Interviewer: The target is a KANL3/Tex30 alpha/beta hydrolase-like domain-containing protein from Xanthomonadales: MKGHVILSHGSDSGPEGTKVKALAAVAVAAGWRASRADYRDLDARGMVACIDPRIARLRHKLRPGERTILVGSSMGAFVSGLASTEMAVAGLFLIALPLEIPGYPQAFDAAHVPISIVHGWNDEICPAAEVVAFARQRRATLLMVPDSHRLADHVELIAEHFRLFLSAIEAEPDLAALADIAE

The starting minibinder is: REVDPRRFKLDDAPDRAEPESDGYLRAYYENGLSFRVTLEEIKKRVIVVRSPKAMDALYDFLKSN

A model of the two together, with the target as the first chain:
């Protein structure tokens, strides 16, 4: 296996959600192990209360020494970025990214690794301009589509963009293997 | 050098973009092409932004409008 893709669904969804299923299939076809995390039991606690437990559950799926990519949609994107600041990941693929969750004390942040973002121009929840500002600051790759927060009309395009992101990560040197030969 | 944006596939955001007096944006590409677009026209397109220059142009355009 080339590594592990962990996919985190949004607030009103589950591990069988259309986006996480489609991207899990892309990961498996590309030779990655895929895990669709299930947060529905935690989400029942409330939008703010589920965040810390979601991060903890995501961290428990990591295996030391395994190259890991986090994929997240909406709340799953927020959680994936925050989790990445406390664990080693090779990349982040973030869909419909909220830069803050009202009532939660931390604004969005993410590890300094390759980031690809997909967002709707007409996203009624997460303003496109704020996501563009973040992508600019972090030098992320940004795919903008004419869609709303759910991105329902562009799942196939998102999956193809994710396949390209995986290919780009696969072309990079394994940083753990290179640490013993640092100049 | 005006082309219909709906007929031209843009795989990347413009290399740079500048506002024009009539509320349009002129987008420039490394291949020498340029287009007059509005915010409404950009929002109807799939756009991939990879380069820092293209990202700066998009960011500045959104701030101006």
């Amino acid at each position: 296996m080339k590594g592990h893709v962990i996919l985190s669904h949004g607030s009103d969804s589950g591990p069988e959600g259309t986006k996480v299923k489609a991207l899990a299939a892309v990961a498996v076809a590309a030779g990655w192990r895929a895990s669709r995390a299930d947060y529905r039991d935690l989400d029942a606690r409330g939008m703010v209360a589920c965040i810390d437990p979601r991060i903890a559950r995501l961290r428990h799926k990591l295996r030391p020494g395994e190259r890991t990519i986090l994929v997240g949609s909406s709340m799953g994107a927020f959680v994936s970025g925050l989790a990445s600041t406390e664990m080693a990941v090779a990349g982040l693929f973030l869909i419909a990214l909220p830069l803050e969750i009202p009532g939660y004390p931390q604004a969005f942040d993410a590890a300094h690794v390759p980031i690809s973002i997909v967002h709707g121009w007409n996203d009624e929840i997460c303003p496109a301009a704020e996501v563009v500002a973040f992508a600019r600051q972090r030098r992320a790759t940004l795919l903008m589509v004419p869609d709303s927060h759910r991105l329902a009309d562009h799942v196939e395009l998102i999956a193809e963009h994710f396949r390209l992101f995986l290919s780009a990560i696969e072309a990079e040197p394994d940083l753990a293997a290179l640490a013993d030969i640092a100049e | 050098r005006e082309v219909d944006p709906r007929r031209f596939k843009l795989d990347d955001a413009p290399d740079r973009a500048e506002p024009e007096s009539d509320g349009y944006l002129r987008a420039y590409y490394e291949n020498g092409l340029s287009f007059r677009v509005t915010l409404e026209e950009i929002k109807k397109r799939v756009i991939v932004v990879r380069s820092p220059k293209a990202m700066d142009a998009l960011y500045d355009f959104l701030k101006s409008n």

Designer: All structures and binding effects here are computed predictions, not measurements.

Interviewer: If R45P were made in the binder, would binding suffer?

Designer: Yes, predicted binding suffers greatly. The backbone of loop residue R45 hydrogen-bonds to target W121, whereas this candidate has no reliable bound structure. Proline's ring may restrict the loop's shape.

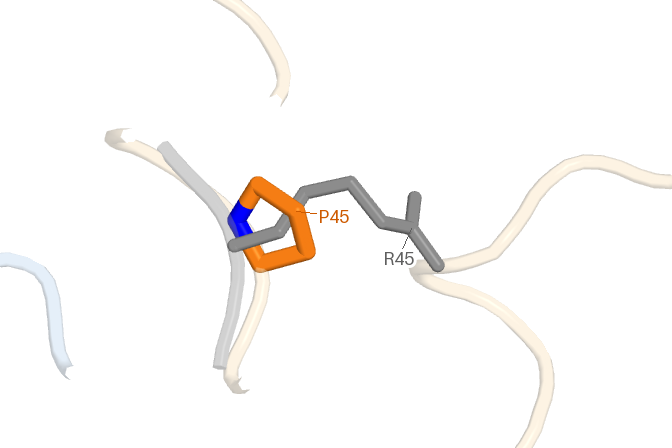
R45P, with no target residue near enough to draw; close-ups show old side chains gray, new ones orange and target residues blue. Here and below, any dashes link polar atoms that lie close in one sampled model; the description keeps to bonds found in a majority of the models.

Interviewer: With I42L+V46S, would the complex be more or less stable?

Designer: More stable, as modelled, so this becomes the parent sequence. In the binder's first helix, L42 still rests against target W121, without I42's backbone hydrogen bond. Loop residue 46 keeps target V145 but leaves L157, and binder V48 gains target H161. Neither mutation can be credited alone.

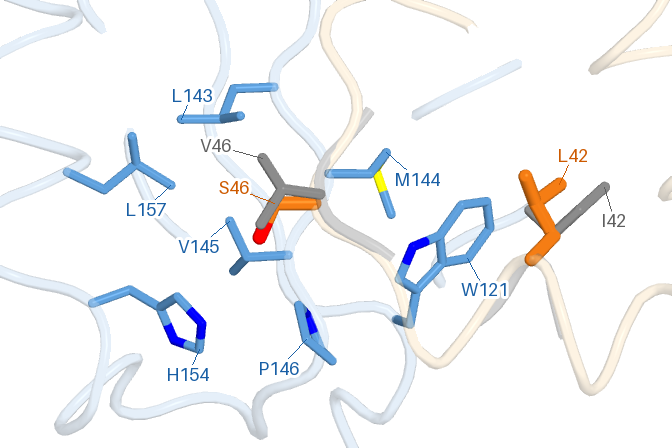
I42L+V46S, with target residues including W121, V145 and L157.

Interviewer: Does R45P+M55F strengthen the binder's hold?

Designer: No, predicted binding gets much weaker. M55, in the second helix, lies against target A135, R136 and L142, but the candidate cannot be placed confidently. Proline is the likelier cause, having done the same alone.

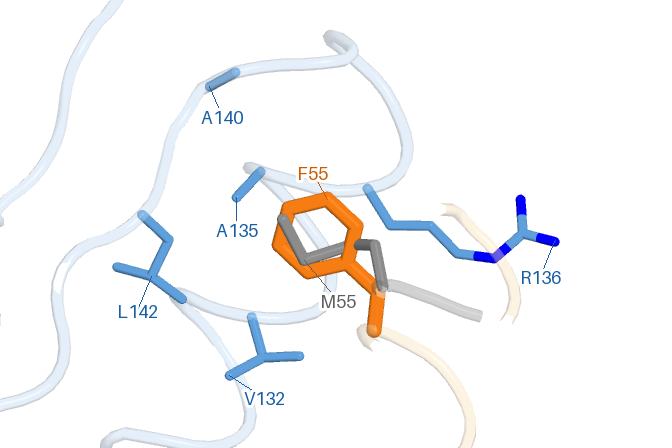
M55F beside target A135, R136 and L142.

Interviewer: Would binding suffer with V49T?

Designer: No, it is predicted to hold steady, and the parent sequence stays. Threonine, shaped like valine, preserves this strand's backbone hydrogen bond with target L142. The binder's second helix gains some contacts and loses others.

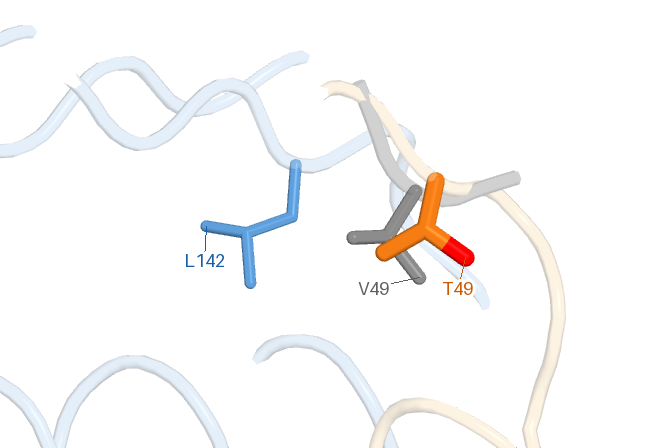
V49T beside target L142.

Interviewer: Would M55F alone make the complex more or less stable?

Designer: About equally stable in the prediction, so M55 stays. Phenylalanine covers the same target residues, A135, R136 and L142, suggesting that either hydrophobic side chain fits here.

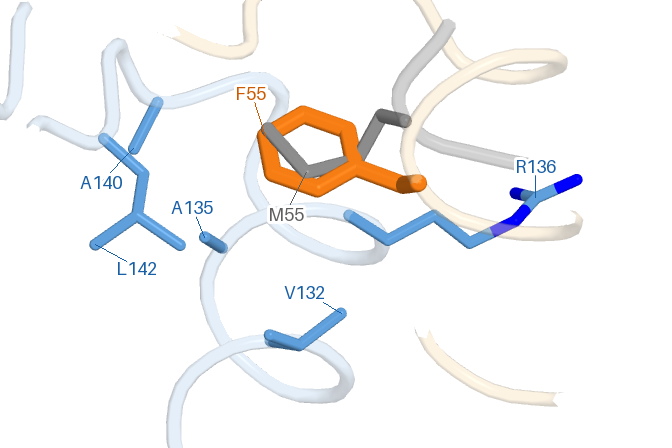
M55F with target V132, A135, R136 and L142.

Interviewer: Does L42G strengthen binding?

Designer: No, computed binding is far weaker. Leucine leans on target W121, and with glycine no dependable complex emerges. Removing the side chain probably uncovers the tryptophan ring and may loosen the binder's helix.

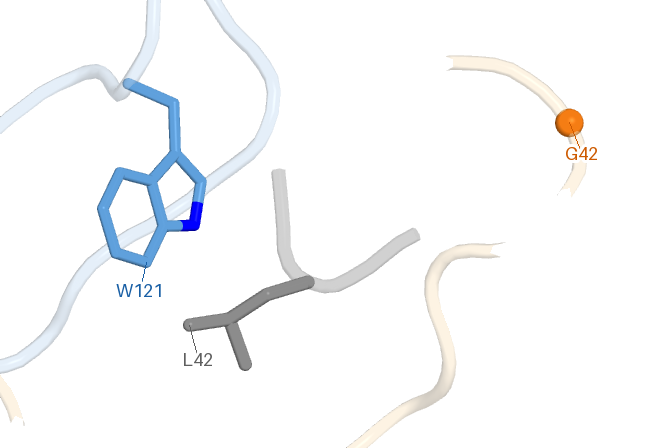
L42G overlaid on the parent sequence's pose, beside target W121.

Interviewer: If V49N were made, would binding suffer?

Designer: Yes, severely, by prediction. Valine pairs its backbone with target L142, while asparagine leaves the binding arrangement uncertain. Valine and threonine both branch at the beta carbon, which favors strands, so asparagine may support this strand poorly.

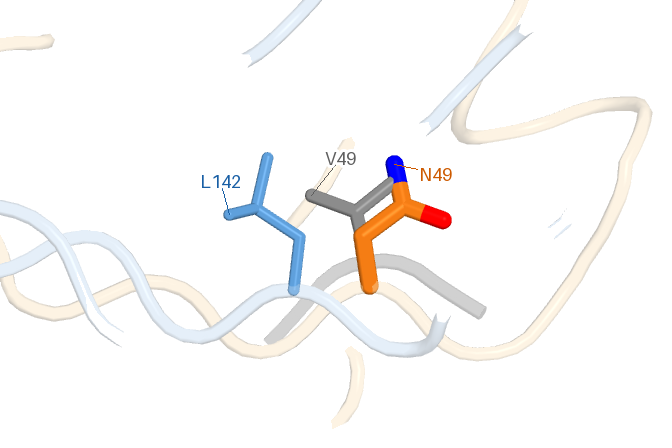
V49N beside target L142.

Interviewer: If V48L went in, would the complex be more or less stable?

Designer: About equally stable, as modelled. This strand residue trades target H161 for L143, apparently an even exchange. The parent sequence keeps valine.

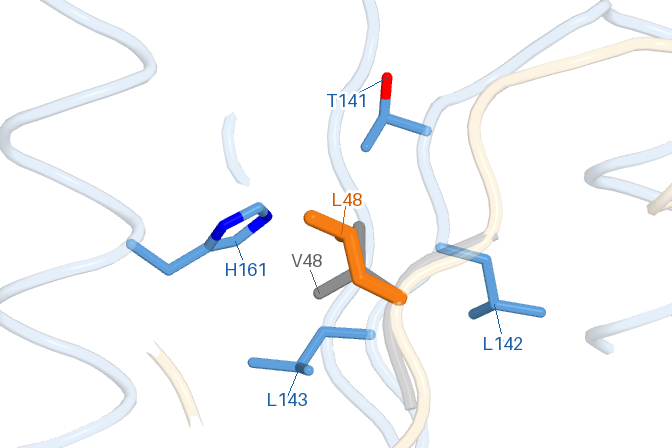
V48L near target L143 and H161.

Interviewer: Does I47T strengthen the hold on the target?

Designer: Yes, it strengthens predicted binding and joins the parent sequence. The smaller, polar threonine keeps the strand's backbone bond with target M144 but gives up packing against W121 and M144. Binder residues 45, 46 and 58 also lose contacts, while binder L10 gains target L157 and E160. The benefit may therefore be indirect.

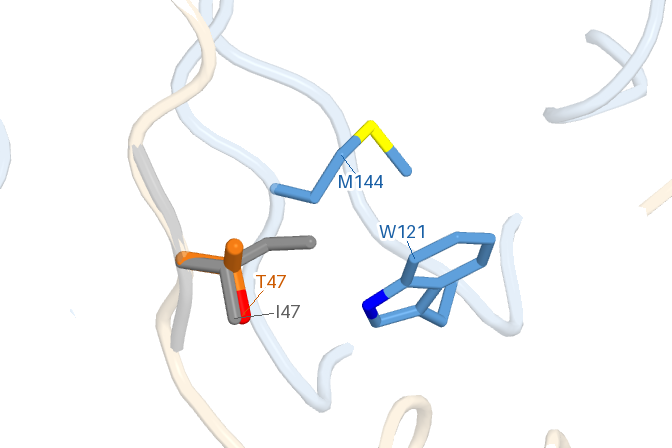
I47T beside target W121 and M144.

Interviewer: Would binding suffer with R50K+M55F?

Designer: Yes, predicted binding suffers greatly. Loop residue R50 only grazes target T141, whereas lysine settles against it, and F55 keeps methionine's partners. Binder Y59 loses target R136, while binder R45 and L58 regain target W121. These contacts don't explain the drop. M55F was neutral in an earlier parent sequence, which casts suspicion on R50K without isolating it.

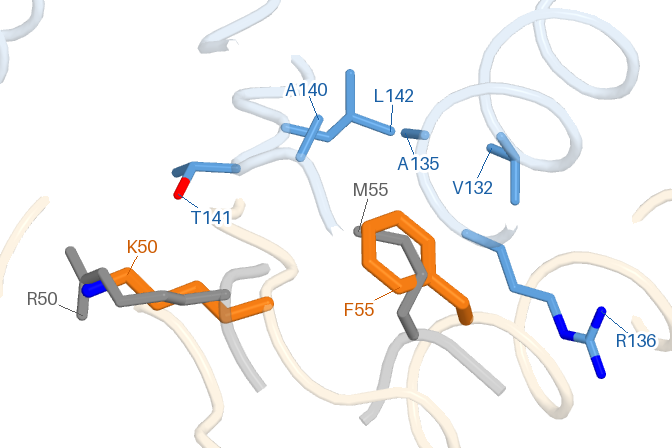
R50K+M55F near target A135, R136, T141 and L142.

Interviewer: Would P52T leave the complex more or less stable?

Designer: Less stable, as computed. Proline, in the binder's second helix, sits against target R139, which threonine hardly reaches. The rigid ring may supply both packing and local shape.

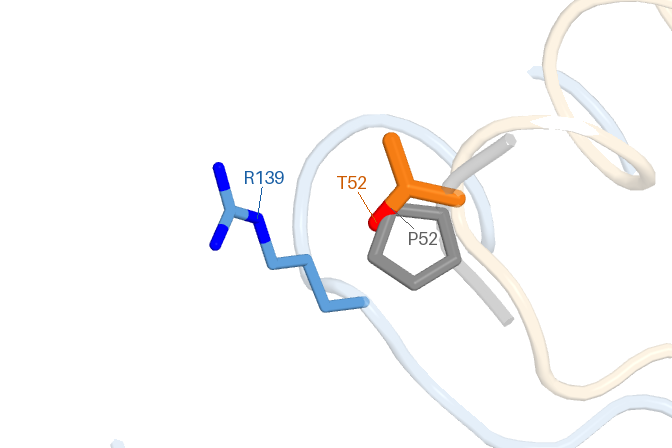
P52T beside target R139.

Interviewer: Does V48S strengthen the binder's grip?

Designer: No, predicted binding gets far weaker. Valine contacts target H161, but the serine candidate finds no convincing placement. A small polar residue probably sacrifices both packing and strand stability.

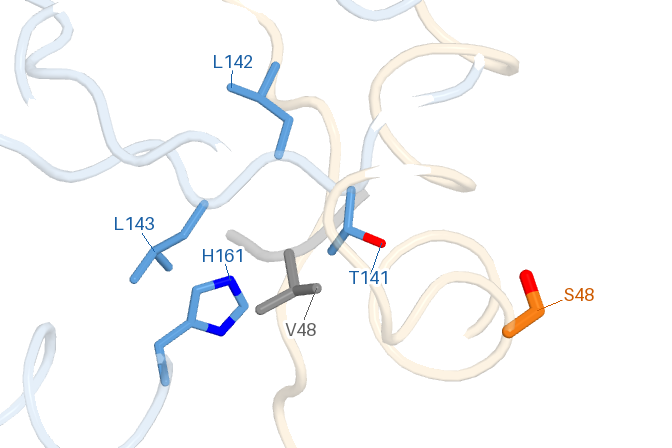
V48S overlaid on the parent sequence's pose, near target L143 and H161.

Interviewer: If R45I were made, would binding suffer?

Designer: No, predicted binding actually improves, and I45 is carried forward. Both residues only brush target W121, M144, V145 and P146, so local contacts explain little. Binder V48 gains target L143, hinting that isoleucine helps position the adjoining strand.

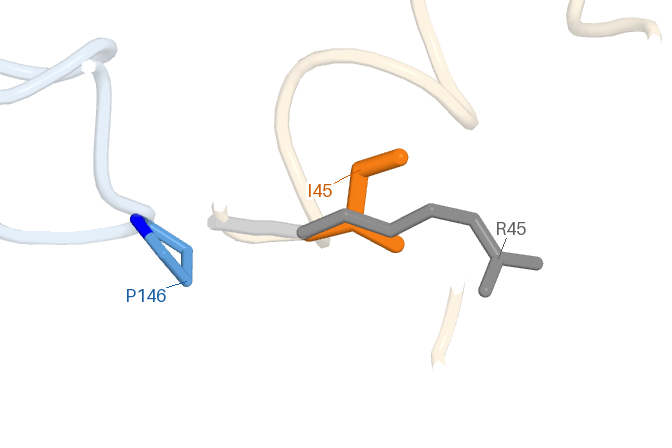
R45I beside target P146.

Interviewer: With K44F, would the complex be more or less stable?

Designer: Much less stable in the prediction, with no trustworthy bound structure. K44, at the end of the first helix, scarcely meets target P146, so lost contacts hardly account for this. A bulky aromatic ring may be hard to accommodate where flexible, charged lysine fits.

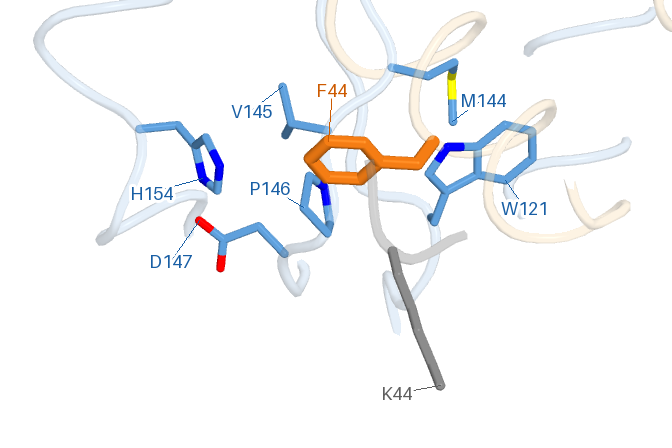
K44F overlaid on the parent sequence's pose, near target W121, P146 and D147.

Interviewer: Does Y59T strengthen binding?

Designer: No, modelled binding stays roughly where it was, and Y59 remains. Threonine keeps target R136 but loses A133. Binder L62 gains target A129, and binder V48 leaves target L143. The aromatic ring seems dispensable at this helix position.

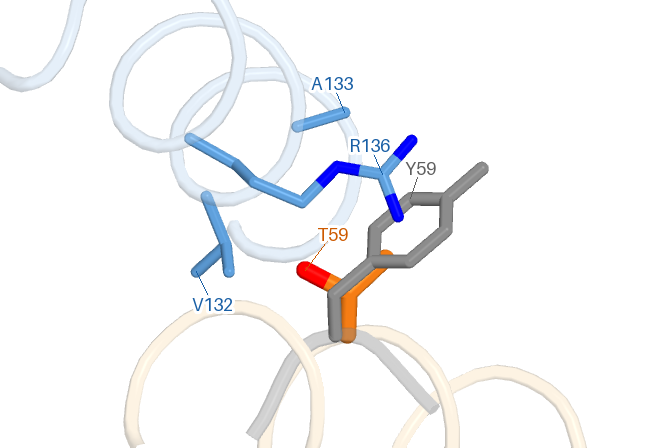
Y59T beside target V132, A133 and R136.

Interviewer: Would binding suffer with S46A?

Designer: Yes, predicted binding falls sharply, and the candidate has no reliable placement. Serine only skims target M144, V145, P146, H154 and L157. Its hydroxyl might support the loop's shape, but valine also allowed a bound structure in the starting design, so the cause is unclear.

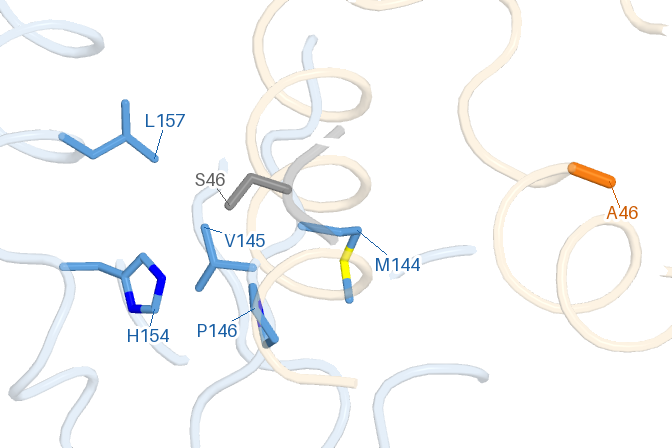
S46A overlaid on the parent sequence's pose, near target V145, H154 and L157.

Interviewer: If V48L went into the current parent sequence, would the complex be more or less stable?

Designer: Far less stable, as computed. Valine and leucine both contact target L143, so the contacts offer no explanation. This mutation was neutral before I47T and R45I, which may have left less room for leucine.

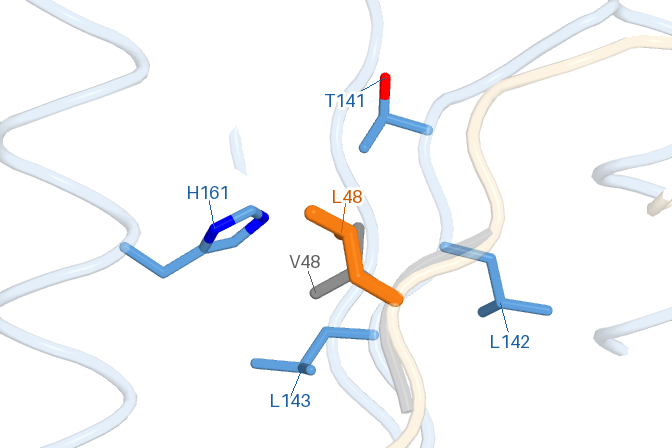
V48L with target T141, L142, L143 and H161.

Interviewer: Does T47L strengthen how the binder holds the target?

Designer: Yes, it strengthens predicted binding and is kept. The backbone bond with target M144 persists. Binder I45 gains a backbone hydrogen bond to target W121, and binder L58 returns to that ring, although binder V48 loses target L143. Leucine may help its neighbors settle around the tryptophan.

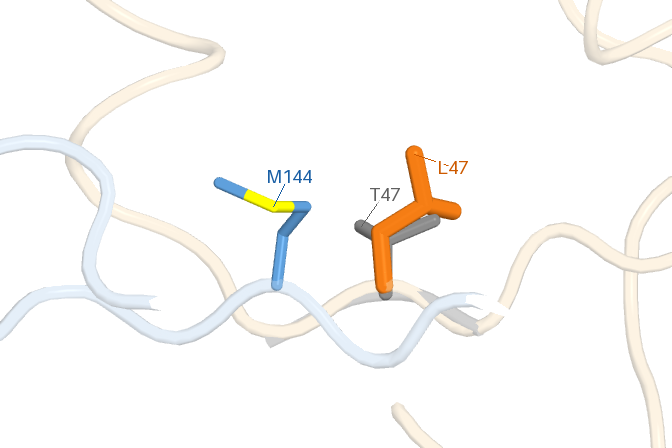
T47L beside target M144.

Interviewer: Which candidate is best overall?

Designer: The one carrying I42L+R45I+V46S+I47L relative to the start. Its predicted binding is far better than the starting design's, and its interface is confidently modelled: REVDPRRFKLDDAPDRAEPESDGYLRAYYENGLSFRVTLEELKKISLVVRSPKAMDALYDFLKSN

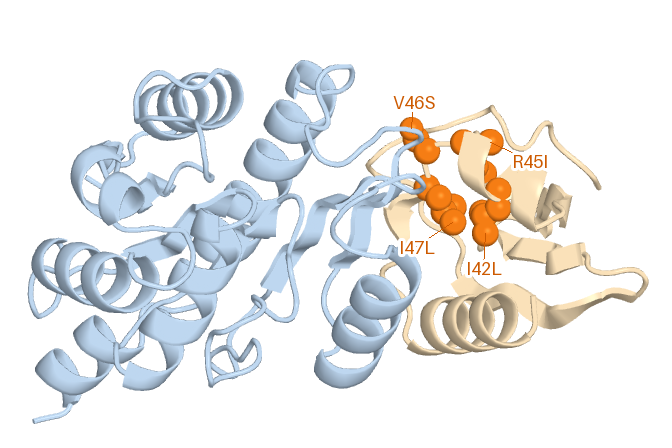
The whole final complex, with the target pale blue, the binder pale orange and side chains that differ from the start as orange spheres.

Interviewer: What does this target want from a binder?

Designer: The predictions favor a strand that pairs with the target's own, flanked by hydrophobic packing. Binder L47 and V49 make backbone hydrogen bonds with target M144 and L142. Leucine fares best at 47, valine is the safest choice at 48, and 49 accepts beta-branched valine or threonine.

Target W121 is a hub, surrounded by binder L42, K43, L58 and L62 and hydrogen-bonded by the backbones of binder residues 42 and 45. The binder's connecting loop does best with isoleucine at 45 and serine at 46.

On one flank, binder F8 and L10 cover a largely hydrophobic patch around target L143 and L157. On the other, binder M55, L58, Y59 and L62 line the target helix from A129 to R136, and binder D56 forms a salt bridge with target R136. Of these flanking positions, only 55 and 59 are varied, and they tolerate phenylalanine and threonine respectively as single mutations.

In the binder, the predictions disfavor glycine at 42, phenylalanine at 44, proline at 45, alanine at 46, serine at 48, asparagine at 49, threonine at 52 and the pair R50K+M55F. They also disfavor leucine at 48 once its neighbors have changed, so a mutation tolerated in one parent sequence needs checking again in the next.